# Minibinder variants against C. elegans COQ-4

The target is the mitochondrial ubiquinone biosynthesis protein COQ-4 from Caenorhabditis elegans.

Target sequence: MSAQKLYASHVPLAPLSRMLLGIGSAVTAISDPKRGDMVAAMGETTAIGPVLENIRKRMESDVVGKRLLLEKPRISNGTIDRKWLRQLPDGTLGKLYSNFLDRLNTSPDARPTVKYIDNLEHLYVMQRYRETHDFTHIALEQKTNMLGEVTVKYFEGIQYGLPMCVTGGIFGGARLLTKNRQELVDRNLPWVVEQATNARFFMAFDWENHFEKQLSEVQKELNITPLSVNM

Starting binder sequence: NDDDDAFEEFDLDILEAVAEFFEDEDDLDFIELMFKKLLLYRMQYQHLKRTGKPYTPEEREKLRKRIAKKVKKIIDKVRAKR

Predicted starting complex, target first:
């Protein structure tokens, strides 16, 4: 009632409504993995102010992250030239991103619009996270299958602390078949903890200015060593 | 207190509600294990980035026990509803 709309898609929620939507969307997302809108709603309603503010402060303390917060670049159908990306040399970040989108038959704008964030700076943090999540898969060389998604959620949970990443990693892990749980615990988890600890803060990285670089160069800048198959 | 940041950032009611949908004891055991690990890793990460220093082994062990107690309480509450 007293809450004002801060942006076009904004749906202000009273505290009780936020709690009910948070619980309901979380239950729906675990019960029906096809409900990406419920995953998005859960992520927004559980991303309380202190969580998003911690991410914003870490971005602000980094030269690149501060520029991102000031300029607020978007990764969208209107800002990404997919024809140009497809023409880049094999192994470049931009070519890999174009192939990623094509393989999944998706686009930057296919992601749900942010609705439930009540602070404009925190809005950008959530938008940037949602828009850059796919680059985390690419940089870590993790597939979008269940094991890969859970592994990425652990990375993001450690670096960002977002409740959606923490719960997605834990409950997604519980949905894995036994051998994939074993691979997660014995192989992926020790590696991803080391990577998240030692890598640059991924939210303070300007992915769109690195499209022409080889992935190995991007990984060197991020201080990422991909997971070894022989391990 | 830095040690409480992960729990303050996290809505335990949602975790409890979602955990109730996993009926298998092996699933709950796995959830308990991974919950303890991720919270410990997140808190170690936050401490390192805030202070520039890792926890000492004694501090880490104390934190691990505190996390384990809190997580067990949540999972036991889920089990008790069965």
């Amino acid at each position: 009632m007293s809450a004002q709309k801060l942006y076009a898609s904004h749906v202000p929620l009273a505290p009780l409504s936020r709690m009910l939507l948070g619980i309901g969307s979380a239950v729906t997302a675990i019960s029906d993995p096809k409900r990406g809108d419920m995953v998005a709603a859960m992520g927004e309603t559980t991303a309380i102010g202190p969580v998003l503010e911690n991410i914003r402060k870490r971005m602000e303390s980094d030269v690149v992250g501060k520029r991102l917060l000031l300029e607020k670049p978007r990764i969208s159908n209107g800002t990404i030239d997919r024809k140009w990306l497809r023409q880049l040399p094999d192994g470049t970040l931009g070519k890999l991103y174009s192939n990623f989108l094509d393989r999944l038959n998706t686009s930057p704008d296919a992601r749900p619009t942010v609705k439930y964030i009540d602070n404009l700076e925190h809005l950008y943090v959530m938008q940037r996270y949602r828009e850059t999540h796919d680059f985390t898969h690419i940089a870590l060389e993790q597939k979008t299958n269940m094991l890969g998604e859970v592994t990425v959620k652990y990375f993001e949970g450690i670096q960002y602390g977002l409740p959606m990443c923490v719960t997605g990693g834990i409950f997604g892990g519980a949905r894995l078949l036994t051998k994939n749980r074993q691979e997660l615990v014995d192989r992926n988890l020790p590696w991803v903890v080391e990577q998240a600890t030692n890598a640059r803060f991924f939210m303070a990285f300007d992915w769109e200015n690195h499209f022409e670089k080889q992935l190995s160069e991007v990984q060197k800048e991020l201080n990422i060593t991909p997971l070894s198959v022989n391990m | 207190n830095d040690d409480d940041d992960a729990f303050e950032e996290f809505d335990l009611d949602i975790l409890e509600a979602v955990a109730e949908f996993f009926e298998d004891e092996d699933d709950l055991d796995f959830i308990e294990l991974m919950f303890k690990k991720l919270l410990l890793y997140r808190m170690q990460y936050q401490h390192l980035k805030r202070t520039g220093k890792p926890y000492t082994p004694e501090e880490r062990e104390k934190l691990r026990k505190r996390i384990a107690k809190k997580v067990k309480k949540i999972i036991d509450k889920v089990r008790a509803k069965r």

Nothing here has been assayed; all structures and effects on binding are a model's predictions.

## Candidate 1

With p.Leu38Ile and p.Arg42Met, the binder is predicted to bind far worse than the starting design. Originally, its Leu38 rests on target Tyr154, Val166 and Ile170, while its Arg42 hydrogen-bonds to the backbone of target Ile158 and Gln159. The mutant cannot be placed reliably, so its contacts offer no explanation. The starting design stays.

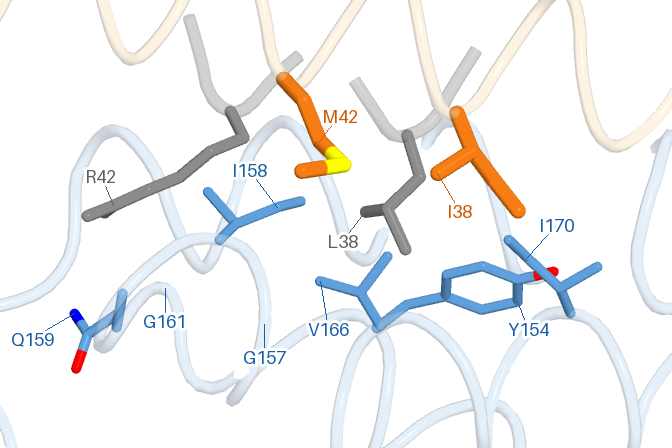
Mutations p.Leu38Ile and p.Arg42Met near target Tyr154 and Ile158, with old side chains gray, new ones orange and target residues blue. Here and below, any dashes link polar atoms that lie close in one sampled model; some don't hold up in repeat predictions, and the text doesn't count them.

## Candidate 2

Combining p.Glu9Lys, p.Tyr41Ser and p.Glu58Lys gives worse predicted binding than the start, which is retained. Binder residue 9 leaves target Val51, and residue 41 gives up target Ile158 and Leu189, keeping only Val193. Binder residue 58 has no lasting contact in either form. The pose shifts, and the cost cannot be assigned to one mutation.

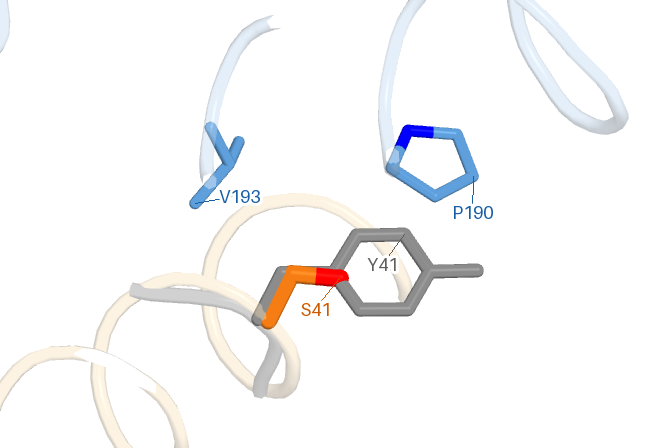
Mutation p.Tyr41Ser near target Pro190 and Val193, with the old binder overlaid on the new pose.

## Candidate 3

The candidate carrying p.Glu9Phe, p.Leu15Val and p.His47Lys is predicted to bind worse than the start and is dropped. In a shifted pose, binder residue 9 moves from target Val51 to Gly157 and Ile158, and residue 15 from target Phe171 to Ile170. Binder residue 47 stays outside the interface. The first helix also loses packing against target Ile23, Ala26 and Ile30, which the new contacts may not repay.

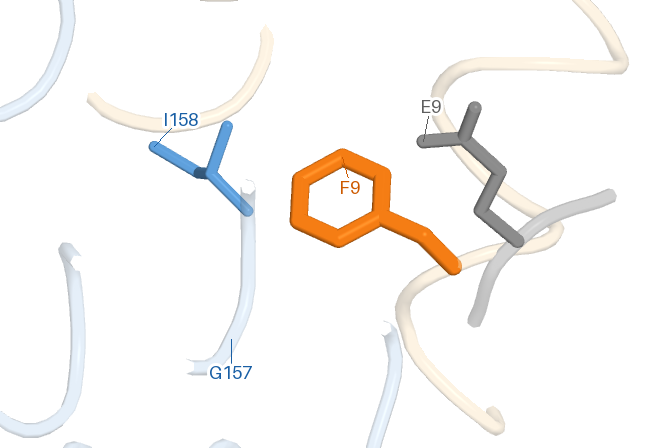
Mutation p.Glu9Phe near target Gly157 and Ile158, with the old binder overlaid on the new pose.

## Candidate 4

Together, p.Phe22Ile, p.Tyr45Ala and p.His47Lys yield a design predicted to bind better than the start. In the binder's loop, Ile22 keeps only target Phe171 from phenylalanine's broader footprint. On its second helix, Ala45 retains target Thr197 but loses Ile158, Gln159 and a hydrogen bond to Arg58. Binder Lys47 makes no lasting contact.

Smaller side chains may let the binder settle differently, since its Ile14 now reaches target Pro163 and Val166. This becomes the best design so far.

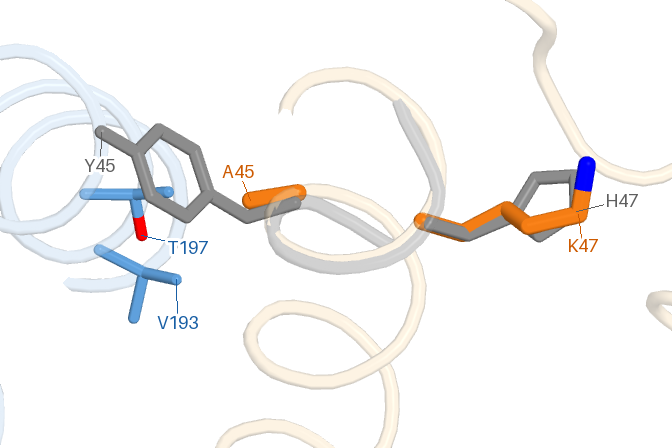
Mutations p.Tyr45Ala and p.His47Lys with target Val193 and Thr197, the old binder overlaid on the new pose.

## Candidate 5

Predicted binding is far worse when p.Phe35Val and p.Tyr41Arg are added to candidate 4, so neither is kept. Binder Val35 holds target Ile170 but loses Val166, and binder Arg41 holds target Pro190 and Val193 but loses Leu189. Placing a charge against this nonpolar patch is a plausible cost.

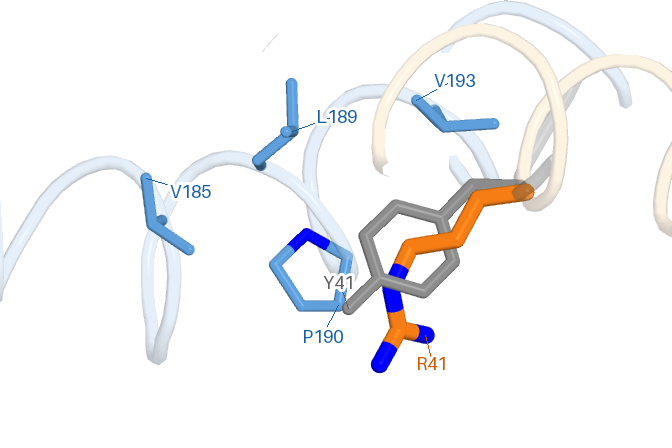
Mutation p.Tyr41Arg near target Leu189, Pro190 and Val193.

## Candidate 6

With p.Ala45Tyr, p.Lys49Tyr and p.Arg79Lys, the design is predicted to bind worse than candidate 4, which stays. Binder Tyr45 regains its original contacts. Binder residue 49 trades a hydrogen bond to the target's Thr197 backbone for bonds to Ser61 and the Arg58 backbone, while binder residue 79 remains off the interface. The pose shifts, and lost packing on target Val166, Thr167 and Ile170 may outweigh the added hydrogen bonds.

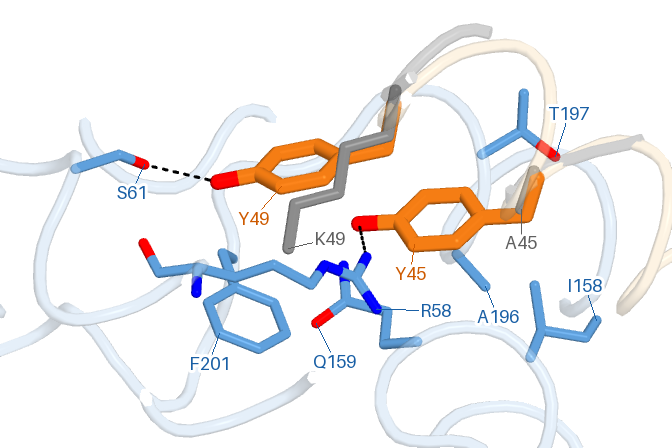
Mutations p.Ala45Tyr and p.Lys49Tyr near target Arg58, Ser61 and Thr197, with the old binder overlaid on the new pose.

## Candidate 7

The pair p.Val18Tyr and p.Tyr41Phe makes predicted binding far worse than for candidate 4 and is discarded. Binder Tyr18 leaves target Ile170, reaches Ala26 and Ile30, and hydrogen-bonds to the Gly22 backbone. Binder Phe41 keeps target Leu189 and Val193 but loses Pro190. The altered pose suggests that tyrosine is too bulky for valine's site, though its effect is not isolated.

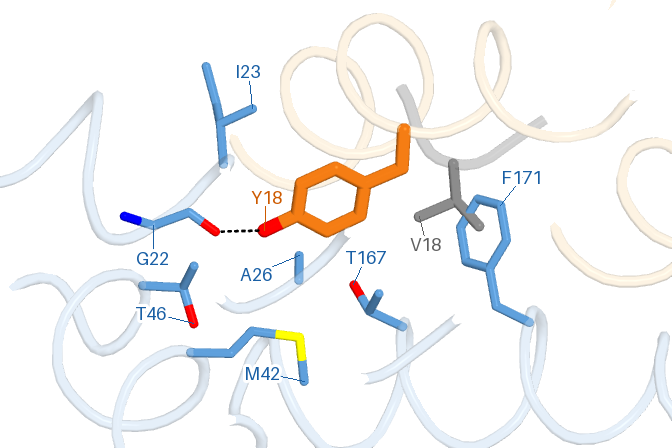
Mutation p.Val18Tyr near target Gly22, Ala26, Thr167 and Phe171.

## Candidate 8

Adding p.Phe10Met, p.Asp11Val and p.Arg42Tyr produces a design predicted to bind better than candidate 4. Binder residue 10 moves from target Pro163 to Gly161. Binder Val11 packs against target Val166, which aspartate only grazed, and Tyr42 replaces arginine against target Ile158. Elsewhere, binder Phe7 gains target Ile158, and binder Gln46 hydrogen-bonds to target Thr197. Removing charges beside nonpolar residues probably helps. All three mutations carry forward.

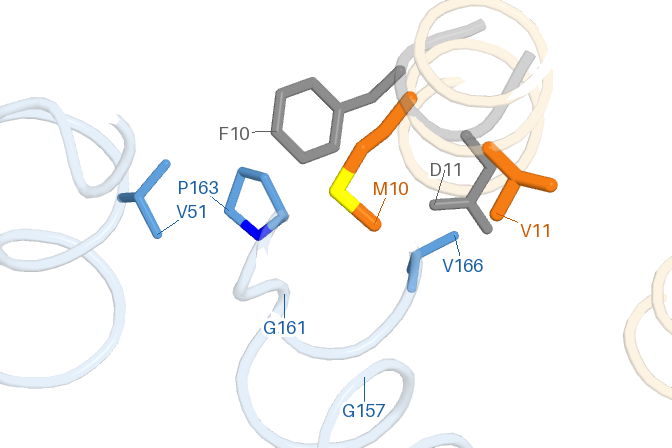
Mutations p.Phe10Met and p.Asp11Val near target Gly161, Pro163 and Val166.

## Candidate 9

With p.Phe35Val and p.Tyr41Ser, the binder is predicted to bind better than candidate 8 and becomes the best design so far. Its Val35 keeps target Ile170 and loses Val166. Its Ser41 keeps target Val193, giving up Leu189, Pro190 and a hydrogen bond to the Val185 backbone. Binder Met34 gains target Ile170 and Gly173, so reduced bulk may seat the helix more snugly.

These mutations appear separately in candidates 5 and 2, both predicted to bind worse, which suggests that the accompanying residues matter.

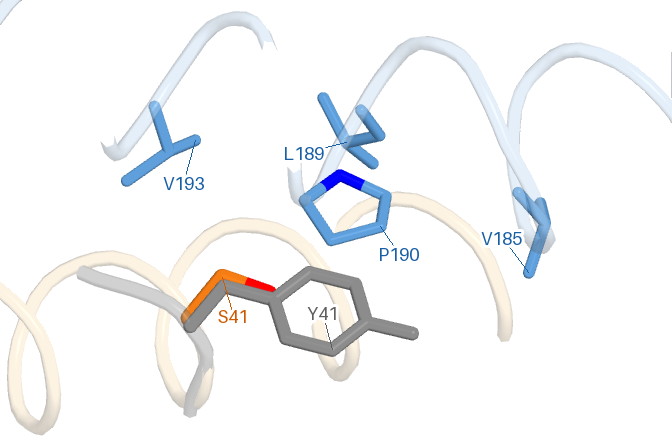
Mutation p.Tyr41Ser near target Val185, Leu189, Pro190 and Val193.

## Candidate 10

Introducing p.Leu33Lys, p.Met43Lys and p.Gln46Lys leaves predicted binding about the same, so candidate 9 stays. Binder Lys33 only brushes target Gln182 and Val185, whereas leucine packed against the latter. Binder Lys46 loses the hydrogen bond to target Thr197, and binder residue 43 has no lasting contact either way. The weakened contacts appear dispensable.

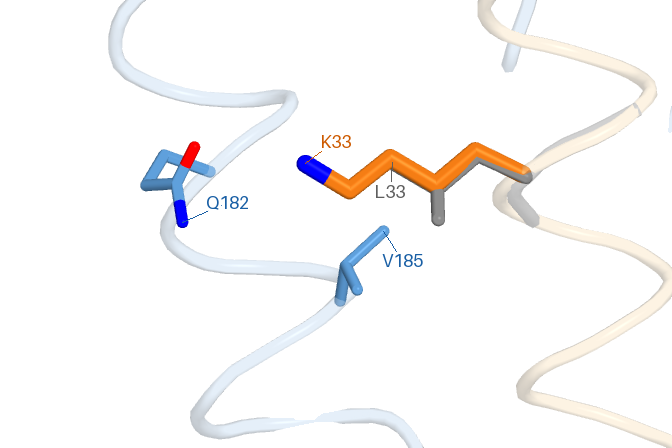
Mutation p.Leu33Lys near target Gln182 and Val185.

## Candidate 11

A design with p.Met34Gln, p.Lys37Gln and p.Lys49Gln is predicted to bind about as well as candidate 9 and is not adopted. Binder Gln34 exchanges packing on target Ile170 and Gly173 for a hydrogen bond to Tyr154, perhaps an even trade. Binder Gln37 keeps target Val185 and Leu189 but loses Pro190. Binder Gln49 still touches target Thr197, without the backbone hydrogen bond.

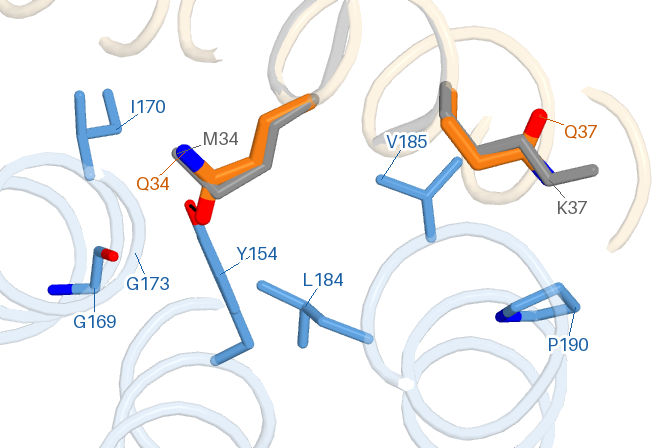
Mutations p.Met34Gln and p.Lys37Gln near target Tyr154, Leu184 and Val185.

## Candidate 12

Mutations p.Asp27Tyr, p.Leu38Ile and p.Ala45Gln worsen predicted binding relative to candidate 9 and are dropped. Binder Tyr27 replaces a salt bridge to target Arg181 with packing on Ala174 and Arg181. Binder Ile38 keeps leucine's partners, target Tyr154 and Leu189. Binder Gln45 extends to target Val193 and Glu194 and hydrogen-bonds to Asn198. The lost charge pair, isoleucine's branching near the helix backbone, or glutamine's bulk could each contribute.

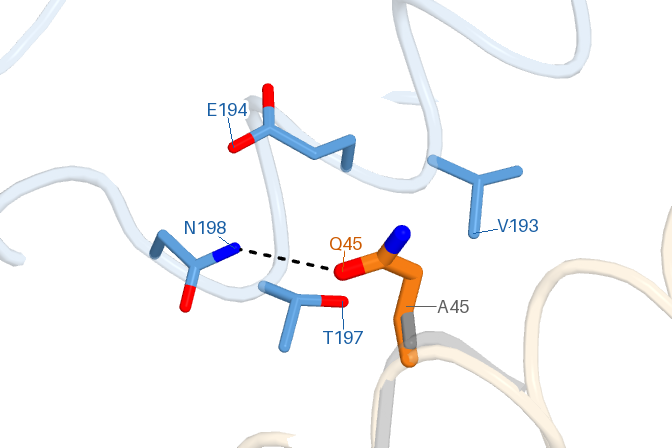
Mutation p.Ala45Gln near target Val193, Glu194, Thr197 and Asn198.

## Candidate 13

With p.Leu15Trp, p.Phe21Ile and p.Ala45Ile, the binder is predicted to bind worse than candidate 9, which is retained. Its Trp15, like leucine, only skims target Ile170. Its Ile21 keeps target Ile30 but loses Phe171, and its Ile45 adds target Glu194. Binder Ile31 and Val35 both leave target Ile170. Losing the aromatic contact or crowding position 45 may be responsible.

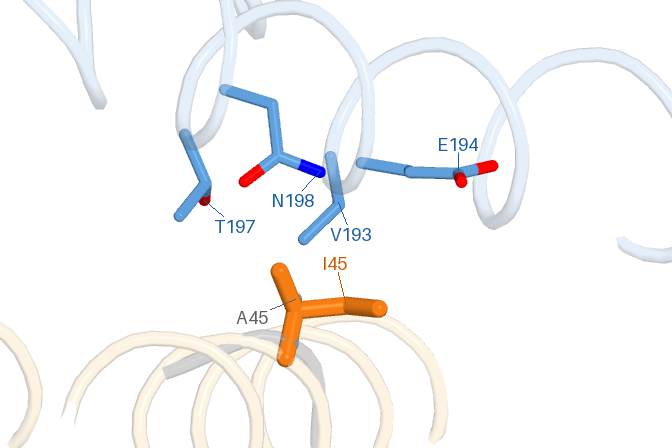
Mutation p.Ala45Ile near target Glu194 and Thr197.

## Candidate 14

Predicted binding is essentially unchanged by p.Met34Gln and p.Gln46Lys, leaving candidate 9 the best design so far. Binder Gln34 hydrogen-bonds to target Tyr154 and the Ile170 backbone, which may offset the loss of some of methionine's packing. Binder Lys46 again gives up the hydrogen bond to target Thr197.

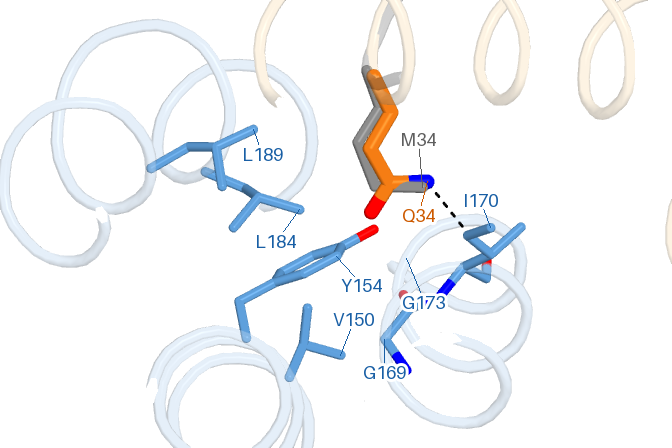
Mutation p.Met34Gln near target Tyr154, Ile170 and Leu184.

## Candidate 15

The variant with p.Tyr42Leu and p.Ala68Ser is predicted to bind much like candidate 9 and does not replace it. Binder Leu42 keeps target Ile158 and adds Val193, suggesting that this site does not require a ring. Residue 68, on the binder's third helix, is outside the interface before and after.

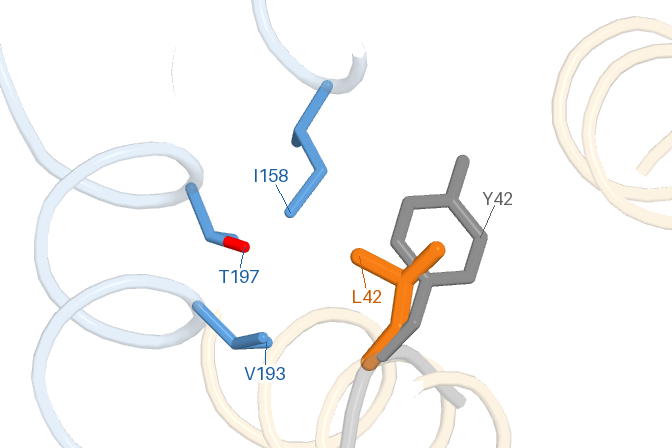
Mutation p.Tyr42Leu near target Ile158, Val193 and Thr197.

## Candidate 16

Together, p.Leu15Ala, p.Tyr42Phe and p.Gln46Met make little difference to predicted binding, and candidate 9 stays. Binder residue 15 still only grazes target Ile170. Binder Phe42 keeps target Ile158 and adds Thr197, against which binder Met46 now packs in place of a hydrogen bond. Neither the tyrosine hydroxyl nor the glutamine amide seems essential.

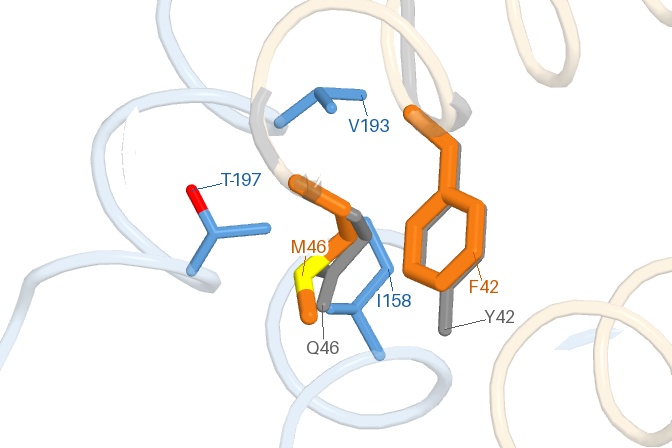
Mutations p.Tyr42Phe and p.Gln46Met near target Ile158 and Thr197.

## The best design and what the predictions favor

Candidate 9 is the best overall and is predicted to bind far better than the start. It carries p.Phe10Met, p.Asp11Val, p.Phe22Ile, p.Phe35Val, p.Tyr41Ser, p.Arg42Tyr, p.Tyr45Ala and p.His47Lys.

Final binder sequence: NDDDDAFEEMVLDILEAVAEFIEDEDDLDFIELMVKKLLLSYMQAQKLKRTGKPYTPEEREKLRKRIAKKVKKIIDKVRAKR

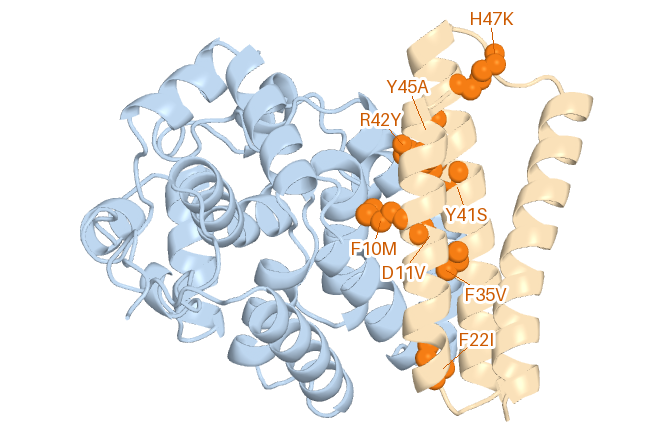
The final complex, with the target pale blue, the binder pale orange and side chains that differ from the start as orange spheres.

The predictions favor a largely nonpolar face across the binder's first two helices, although grouped mutations make each positional preference an inference. Binder Met10, Val11 and Ile14 cover the target around Pro163 and Val166. Binder Val18, Phe21, Ile22, Ile31 and Val35 surround target Ile170 and Phe171. Binder Phe30, Met34, Lys37 and Leu38 cover target Tyr154, Leu184, Val185 and Leu189, while binder Asp27 pairs with target Arg181.

On the binder, small side chains are favored at 45 and, in the final background, at 41. Position 42 accepts tyrosine, phenylalanine or leucine, and position 34 takes methionine or a hydrogen-bonding glutamine. Positions 33 and 46 appear tolerant.

The predictions argue against bulk at binder positions 18 and 45, arginine at 41, isoleucine at 38, and giving up the Phe21 ring or the Asp27 salt bridge. Above all, they favor preserving the fit around target Ile170 and Phe171 over reaching for extra hydrogen bonds with larger side chains.